Scientist: The target is the VRR-NUC domain-containing protein from Porphyromonadaceae bacterium.

Target sequence: MTQRTEADIQTEFFLKVRLLIKDIPDKLLYHVPNGEVRNVRVGAKLKRMGVVCGVPDVVLAIPNKSYHSLYIEFKACNGSQTKEQKEFQQQAEKAGSKYVICRSAYEAVKEIREYLNEK

Starting minibinder: GLSPEEEMKEDMRFFTGWLQRKFREAREEGDEEFADAIEKVLKKMEKDEEYARDFMLDYLKFAFQ

Backbone model:
């Protein structure tokens, strides 16, 4: 019953946000494509045109009092960050963003509510 | 295959089933706020086919760009 994949967590997250959090402009919360597309010939060429390894699954591009943006990385039960993800986290945090790892849609929505509640 | 209208109906059936599963999971896990929200949408979808289609298309656009 609790064996959700990262894809399941992510699709559930967007459903939960759409239903429970009403004041996020649609274009400021988004999924970042991670190269799952089967059109890999074009995707391989585009990798050098700005696709960055280790980029988190979701970006909330709205500042709060402490941070200029929030990055959310989803991980299933025993998932861990790759080297590239850890490097991204270090750079993002140094640049003033918040970075969180969430293992459920529930956790991710809780993080967003806390982030947006900061005055 | 299927005509565009038949594809839409099939997509709506799968999407509604997915929502129903998310509703049951939310209740089982005690996530009552989420479960209540899904239930409201499901009831509205049952009564209004155009709402149901618009909700599905909006969700897909939001979640998958």
């Amino acid at each position: 019953m609790t064996q959700r994949t990262e894809a399941d967590i992510q699709t559930e997250f967007f459903l939960k946000v759409r239903l429970l959090i009403k004041d996020i402009p649609d274009k400021l919360l988004y999924h970042v494509p991670n190269g799952e597309v089967r059109n890999v010939r074009v995707g391989a060429k585009l990798k050098r045109m700005g696709v960055v390894c280790g980029v988190p699954d979701v970006v909330l591009a709205i500042p709060n009092k402490s941070y200029h943006s929030l990055y959310i990385e989803f991980k299933a039960c025993n998932g861990s960050q790759t080297k590239e993800q850890k490097e991204f986290q270090q750079q993002a945090e140094k640049a003033g963003s918040k970075y969180v790892i969430c293992r459920s849609a529930y956790e991710a929505v809780k993080e967003i509510r806390e982030y947006l509640n900061e005055k | 295959g299927l005509s565009p209208e038949e594809e839409m109906k099939e997509d709506m059936r799968f999407f509604t089933g997915w929502l129903q599963r998310k509703f049951r999971e939310a209740r089982e896990e005690g996530d009552e706020e989420f479960a209540d929200a899904i239930e409201k949408v499901l009831k509205k979808m049952e009564k209004d086919e155009e709402y149901a289609r618009d909700f599905m298309l909006d969700y897909l656009k939001f979640a998958f760009q």

All structures and binding outcomes here come from computed models of the complex, not from measurements.

Binder Y59 rests against target F14 and L15 and hydrogen-bonds to the backbone of target T11. Is Y59->N enhancing, neutral or detrimental for affinity?

Colleague: Enhancing, by prediction, so this candidate becomes the incumbent, on which replacements are built. N59 only grazes target L15 and R18, while binder D58 settles against R18. The contacts do not clearly explain the gain.

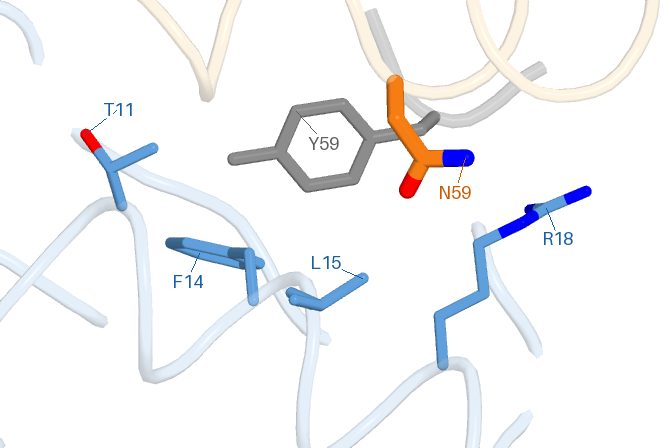
Y59->N near target T11, F14, L15 and R18, with the old side chain gray, the new one orange and target residues blue. Dashes in these pictures mark polar contacts in a single prediction; only those that persist from model to model count as bonds in the text.

Scientist: Binder I38 just brushes target L19. What does I38->V do to binding strength?

Colleague: Predicted strength is about the same, and the incumbent stays. Valine also brushes L19, so the missing carbon probably matters little.

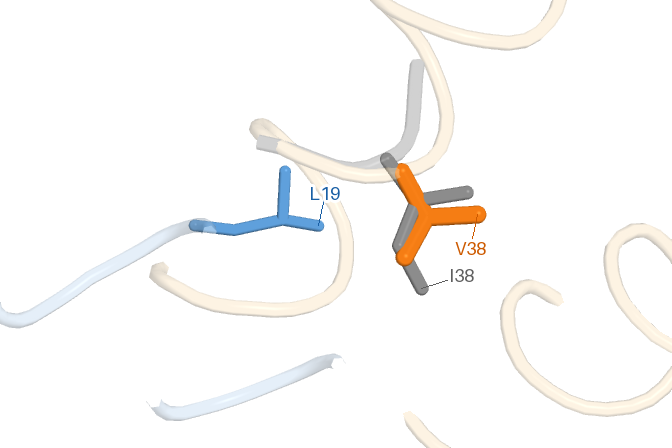
I38->V beside target L19.

Scientist: Binder E29 pairs with target R4, E33 with target R113 while touching L20, and F34 lies against target E12, L15 and K16. True or false: E29->A, E33->A and F34->K together impair recognition?

Colleague: True, predicted recognition is far worse, and no reliable bound arrangement emerges. Removing salt bridges and putting lysine near target K16 could both contribute.

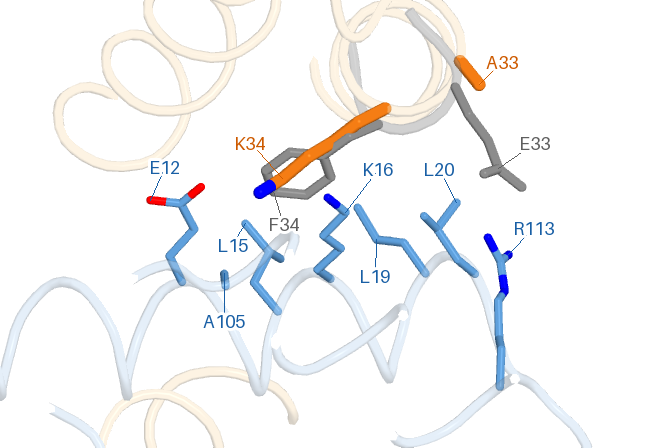
F34->K and E33->A, overlaid on the incumbent's pose, near target L15, K16, L20 and R113.

Scientist: Binder W18 contacts target T11 and L15. Suppose we combine W18->E with E33->Y and F34->H, at those same second-helix sites. Is that an upgrade?

Colleague: No, a large predicted downgrade, with no dependable placement. Trading large hydrophobic rings for more polar groups may leave target L15 poorly covered.

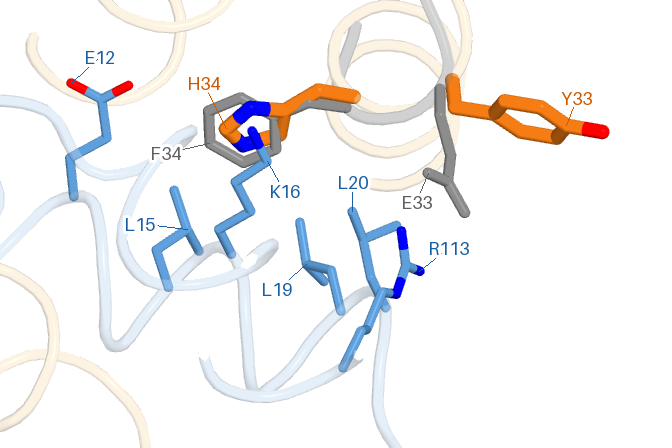
F34->H and E33->Y, overlaid on the incumbent's pose, near target L15, K16, L20 and R113.

Scientist: Binder A37 touches target L19, while the terminal Q65 has no stable partner. With F34->Y, A37->M and Q65->Y, should we expect improvement?

Colleague: No, expect a decline. Y34 hydrogen-bonds to target E12 and contacts K16 and L19, but leaves L15. M37 reaches target L19 and L20, and Y65 stays free. The hydroxyl or the added bulk may disturb the fit.

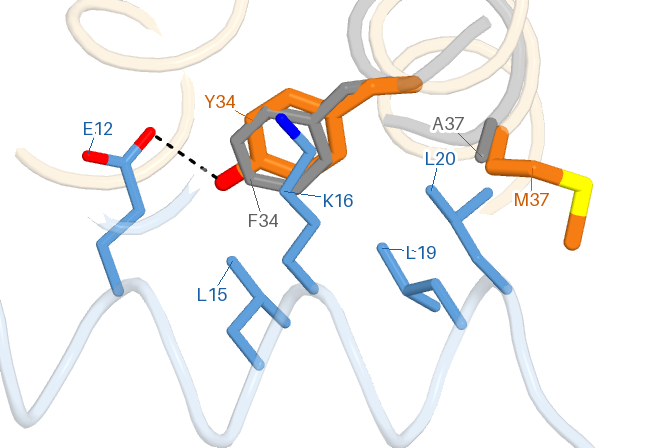
F34->Y and A37->M with target E12, L15, K16, L19 and L20.

Scientist: Binder E29 and D58 form salt bridges with target R4 and R18 respectively, and N59 grazes the target. How would you classify E29->I, D58->G and N59->Q?

Colleague: Neutral for predicted affinity, so the incumbent stands. Both bridges go, but Q59 bonds to the backbone of target T11 and touches L15, and binder F55's backbone bonds to target R18. These gains may offset the losses.

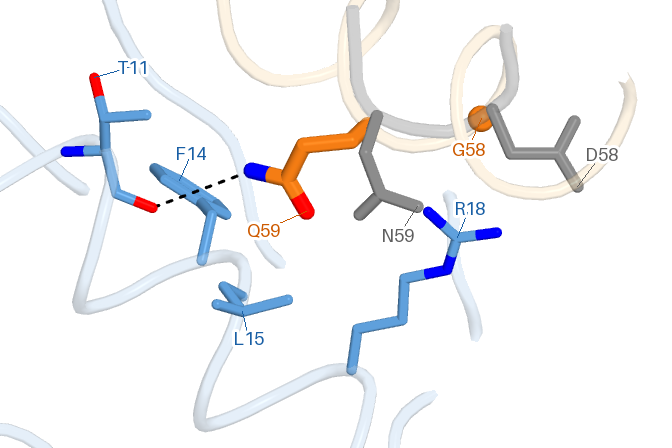
N59->Q and D58->G near target T11, F14, L15 and R18.

Scientist: Binder W18 meets target T11 and L15, V41 skims target L19, and F62 leans on target F14. What is the impact of W18->F, V41->I and F62->L?

Colleague: Predicted binding strength falls sharply. F18 keeps the same partners, I41 meets target L19, and L62 touches target T11, F14 and L15. However, binder F55 loses target L15 and binder E29 nears the like-charged target E12, suggesting a poorer overall fit.

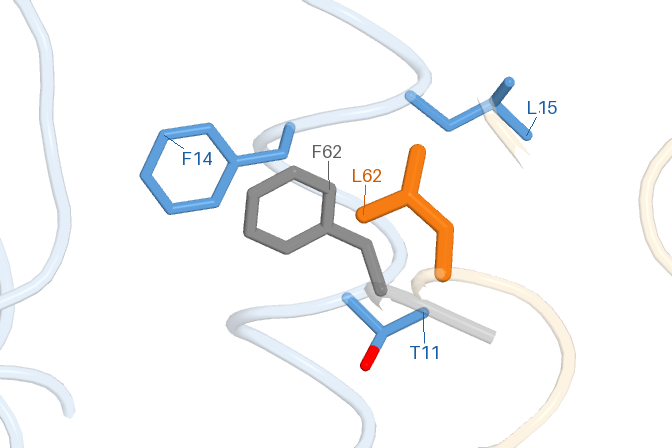
F62->L with target T11, F14 and L15.

Scientist: Binder F64, in the tail, has no lasting target contact in the incumbent. True or false: F64->Y impairs recognition?

Colleague: False; predicted recognition holds steady, and the incumbent remains. Tyrosine finds no partner either, which probably explains it.

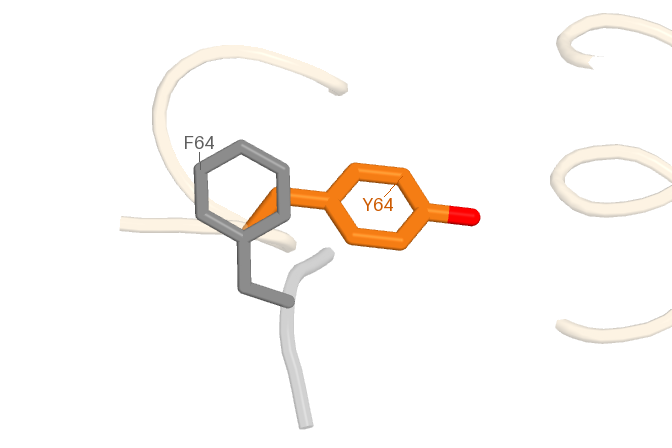
F64->Y, with no target residue close enough to draw.

Scientist: Binder A37 touches target L19, N59 grazes target L15 and R18, and F62 meets target F14. Would A37->K, N59->F and F62->R be an upgrade?

Colleague: No, a modelled downgrade. K37 contacts target L19 and L20, F59 spreads over target T11, F14, L15 and R18, and R62 leaves F14 for a salt bridge with target D26. The new contacts may not repay putting charges at hydrophobic sites.

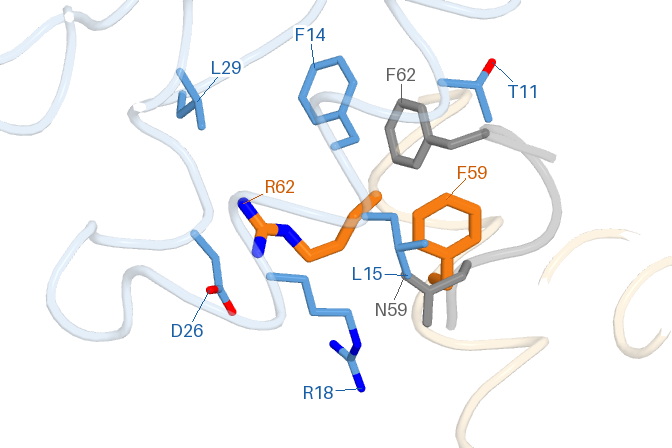
N59->F and F62->R near target T11, F14, L15, R18 and D26.

Scientist: Binder E25 pairs with target R4 but sits near the like-charged target E12. With E25->K, plus I38->V by target L19 and F62->W by target F14, should binding improve?

Colleague: No, a decline is expected. K25 pairs with target E12 but lies near the positive R4, while W62 keeps target F14. Binder E29 and D58 also lose their bridges to target R4 and R18, a plausible cost.

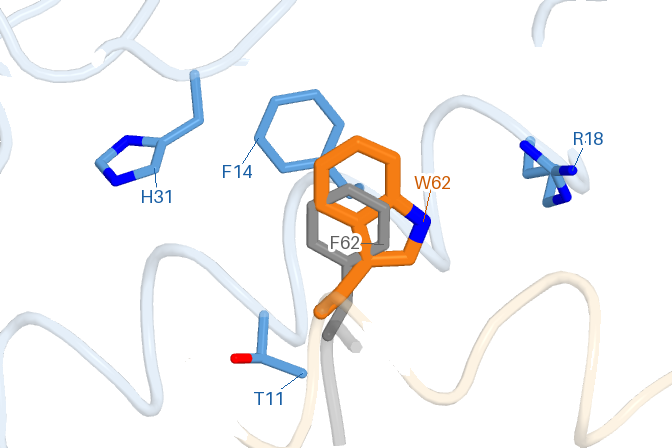
F62->W near target T11, F14, R18 and H31.

Scientist: Take binder E25 and F62 again, with F34 on target E12, L15 and K16. Are E25->H, F34->I and F62->L enhancing, neutral or detrimental?

Colleague: Strongly detrimental in the prediction, with the binder's position left uncertain. Losing both aromatic rings and a salt bridge may be too much, though their effects cannot be separated.

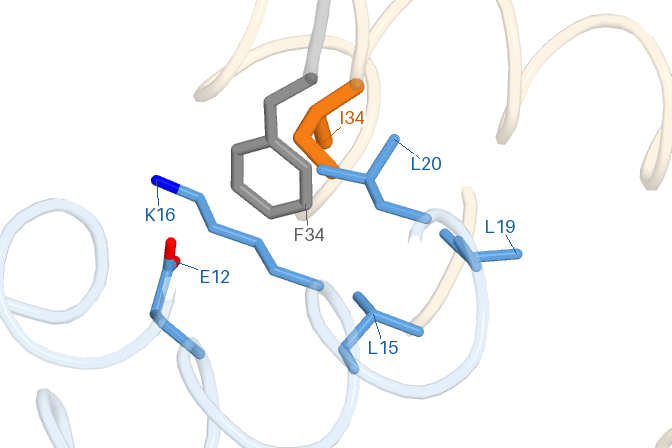
F34->I near target E12, L15, K16, L19 and L20.

Scientist: Binder A37 sits against target L19. How does A37->W alone affect binding strength?

Colleague: Computed strength drops steeply, and no convincing complex forms. The helices probably approach too closely here to admit tryptophan.

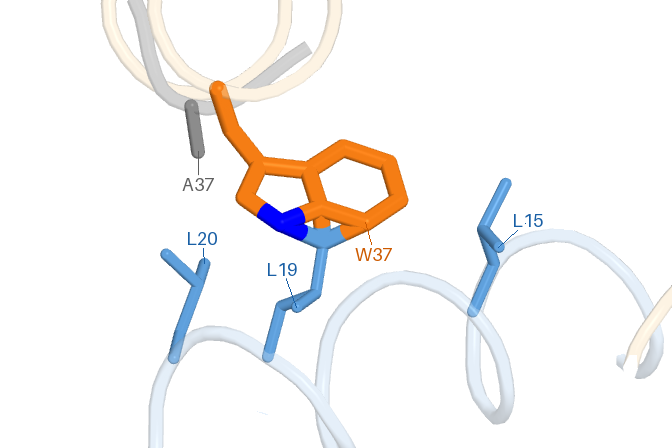
A37->W beside target L15, L19 and L20.

Scientist: Binder D31, in a loop, forms a salt bridge with target K16 and touches target Y106. True or false: D31->G impairs recognition?

Colleague: True, and the predicted loss is large. Glycine holds neither partner. The aspartate likely anchors this loop, and glycine may also make it more flexible.

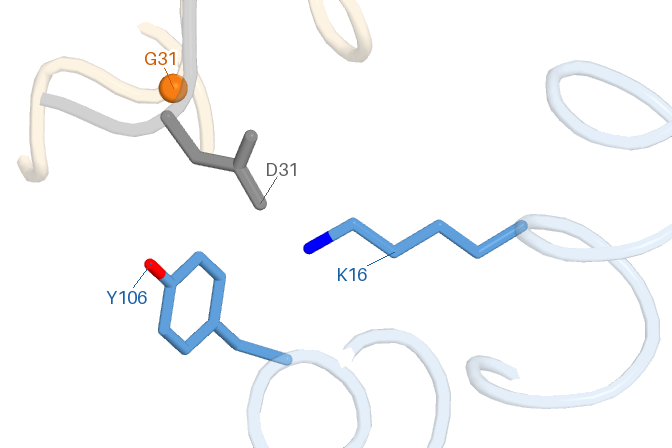
D31->G with target K16 and Y106.

Scientist: Binder K9 and K61, in the first and third helices, have no steady target partners, and N59 skims target L15 and R18. Would K9->R, N59->Y and K61->D be an upgrade?

Colleague: Yes, a predicted upgrade, and all three enter the new incumbent. Y59 regains target F14, L15 and the bond to T11's backbone. Binder F34 adds target L19, and binder F62 adds target V17. R9 and D61 make no steady target contact, so any contribution is presumably indirect.

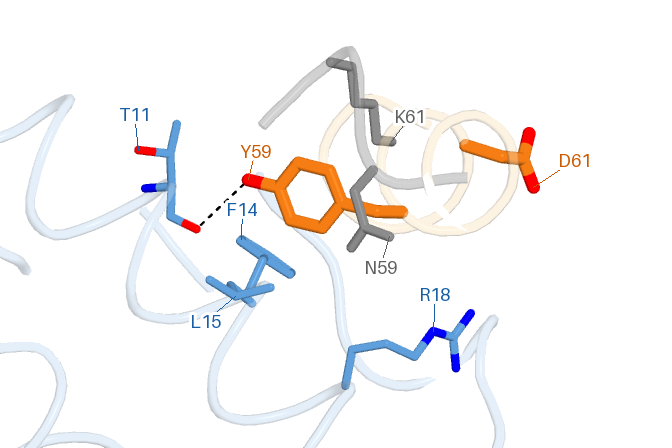
N59->Y and K61->D with target T11, F14, L15 and R18.

Scientist: Binder D31 holds target K16 and Y106, F34 now covers target E12, L15, K16 and L19, and F62 covers target F14, V17, R18 and D26. Should D31->K, F34->Y and F62->Q improve things?

Colleague: No, expect a steep decline, without a trustworthy docking. Lysine may repel target K16, and glutamine probably suits the hydrophobic patch poorly.

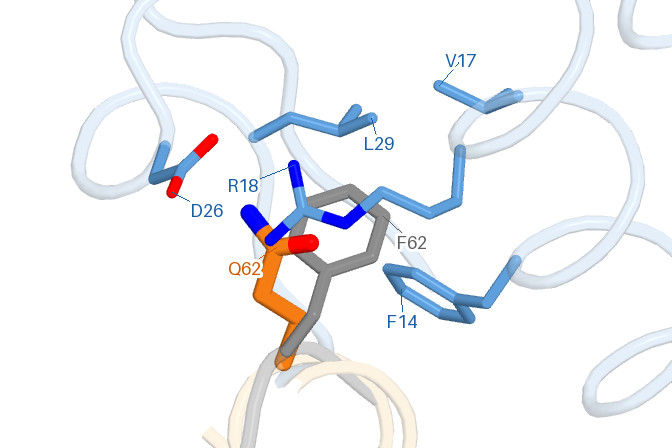
F62->Q, overlaid on the incumbent's pose, near target F14, V17, R18, D26 and L29.

Scientist: Binder E33 touches target L20 and pairs with target R113. How would you classify E33->Y with the same F34->Y and F62->Q?

Colleague: Highly detrimental to predicted affinity. The binder shifts: Y33 loses its partners, Y34 moves to target F14, L15 and R18, and Q62 reaches target K16, Y106, V109 and R113. The original side chains likely help set its orientation.

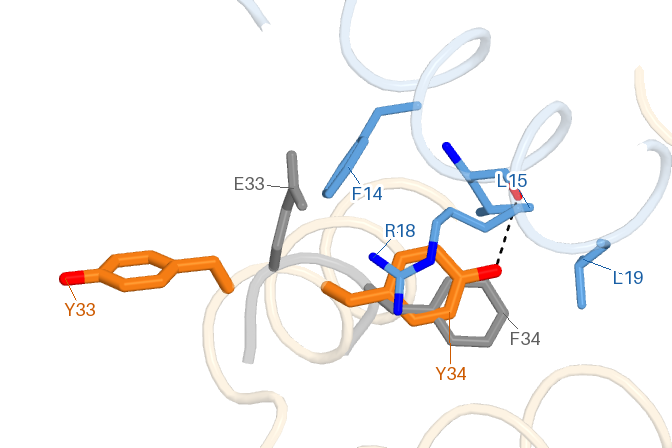
F34->Y and E33->Y near target F14, L15, R18 and L19, with the old binder overlaid on the new pose.

Scientist: Binder D58 forms a salt bridge with target R18. What does D58->S do to binding strength?

Colleague: Predicted strength decreases greatly. Serine hydrogen-bonds to R18, but binder D31, F34 and F55 lose contact with target Y106, L19 and L15 respectively. The charge pair seems important in this design, though glycine is tolerated in the earlier candidate with Q59, where other bonds may compensate.

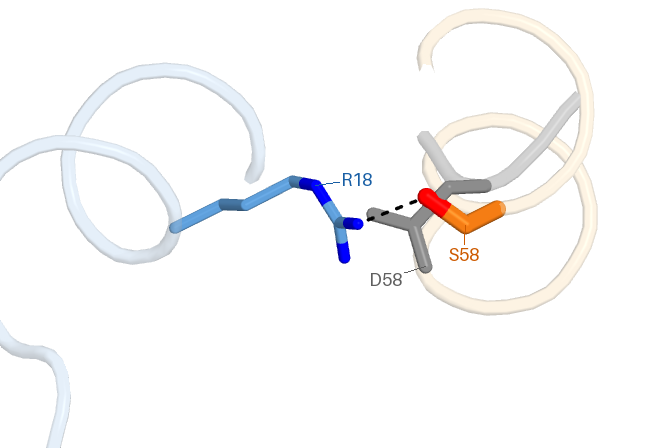
D58->S beside target R18.

Scientist: Binder F34 lies across target E12, L15, K16 and L19. True or false: F34->Q alone impairs recognition?

Colleague: True; modelled recognition suffers badly, and the binder has no reliable placement. A polar amide probably cannot replace a flat, nonpolar ring against the leucines and the carbon stems of the charged residues.

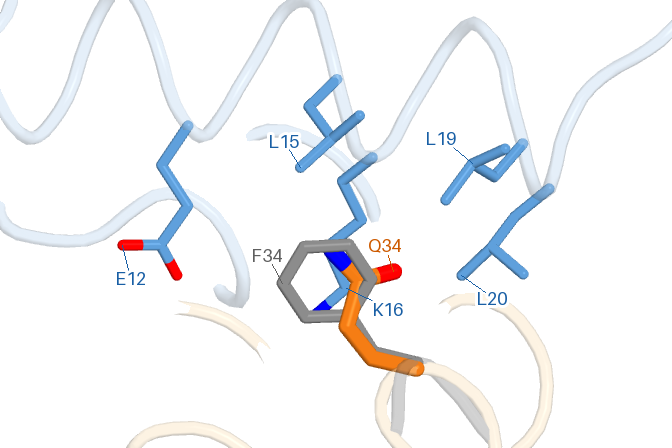
F34->Q, overlaid on the incumbent's pose, near target E12, L15, K16, L19 and L20.

Scientist: Which design comes out best?

Colleague: The incumbent from K9->R, N59->Y and K61->D: GLSPEEEMREDMRFFTGWLQRKFREAREEGDEEFADAIEKVLKKMEKDEEYARDFMLDYLDFAFQ

Its predicted binding is far better than the start's, with a confidently modelled interface. Position 59 returns to tyrosine, so the net gain belongs to K9->R and K61->D, whose separate effects are unknown. Neither has a target contact to explain it.

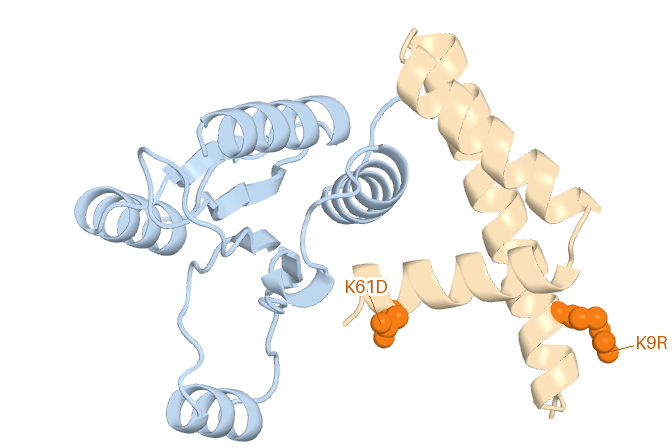
The final complex, with the target pale blue, the binder pale orange and side chains differing from the start as orange spheres.

Scientist: What does this target want from a binder?

Colleague: The predictions favor hydrophobic cover over the target helix bearing F14, L15 and L19, supplied by binder W18, L19, F34, F55, Y59 and F62. They favor phenylalanine at binder 34 and a small side chain at 37. Phenylalanine also looks best at 62, though it is only replaced in combinations, while 59 accommodates tyrosine, asparagine or, in one combination, glutamine.

Around that patch, they favor binder acids facing target bases: D31 with K16 and D58 with R18, and less certainly E25 and E29 with R4 and E33 with R113. They argue against polar replacements at binder 34, great bulk at 37, and removing either aspartate without compensation.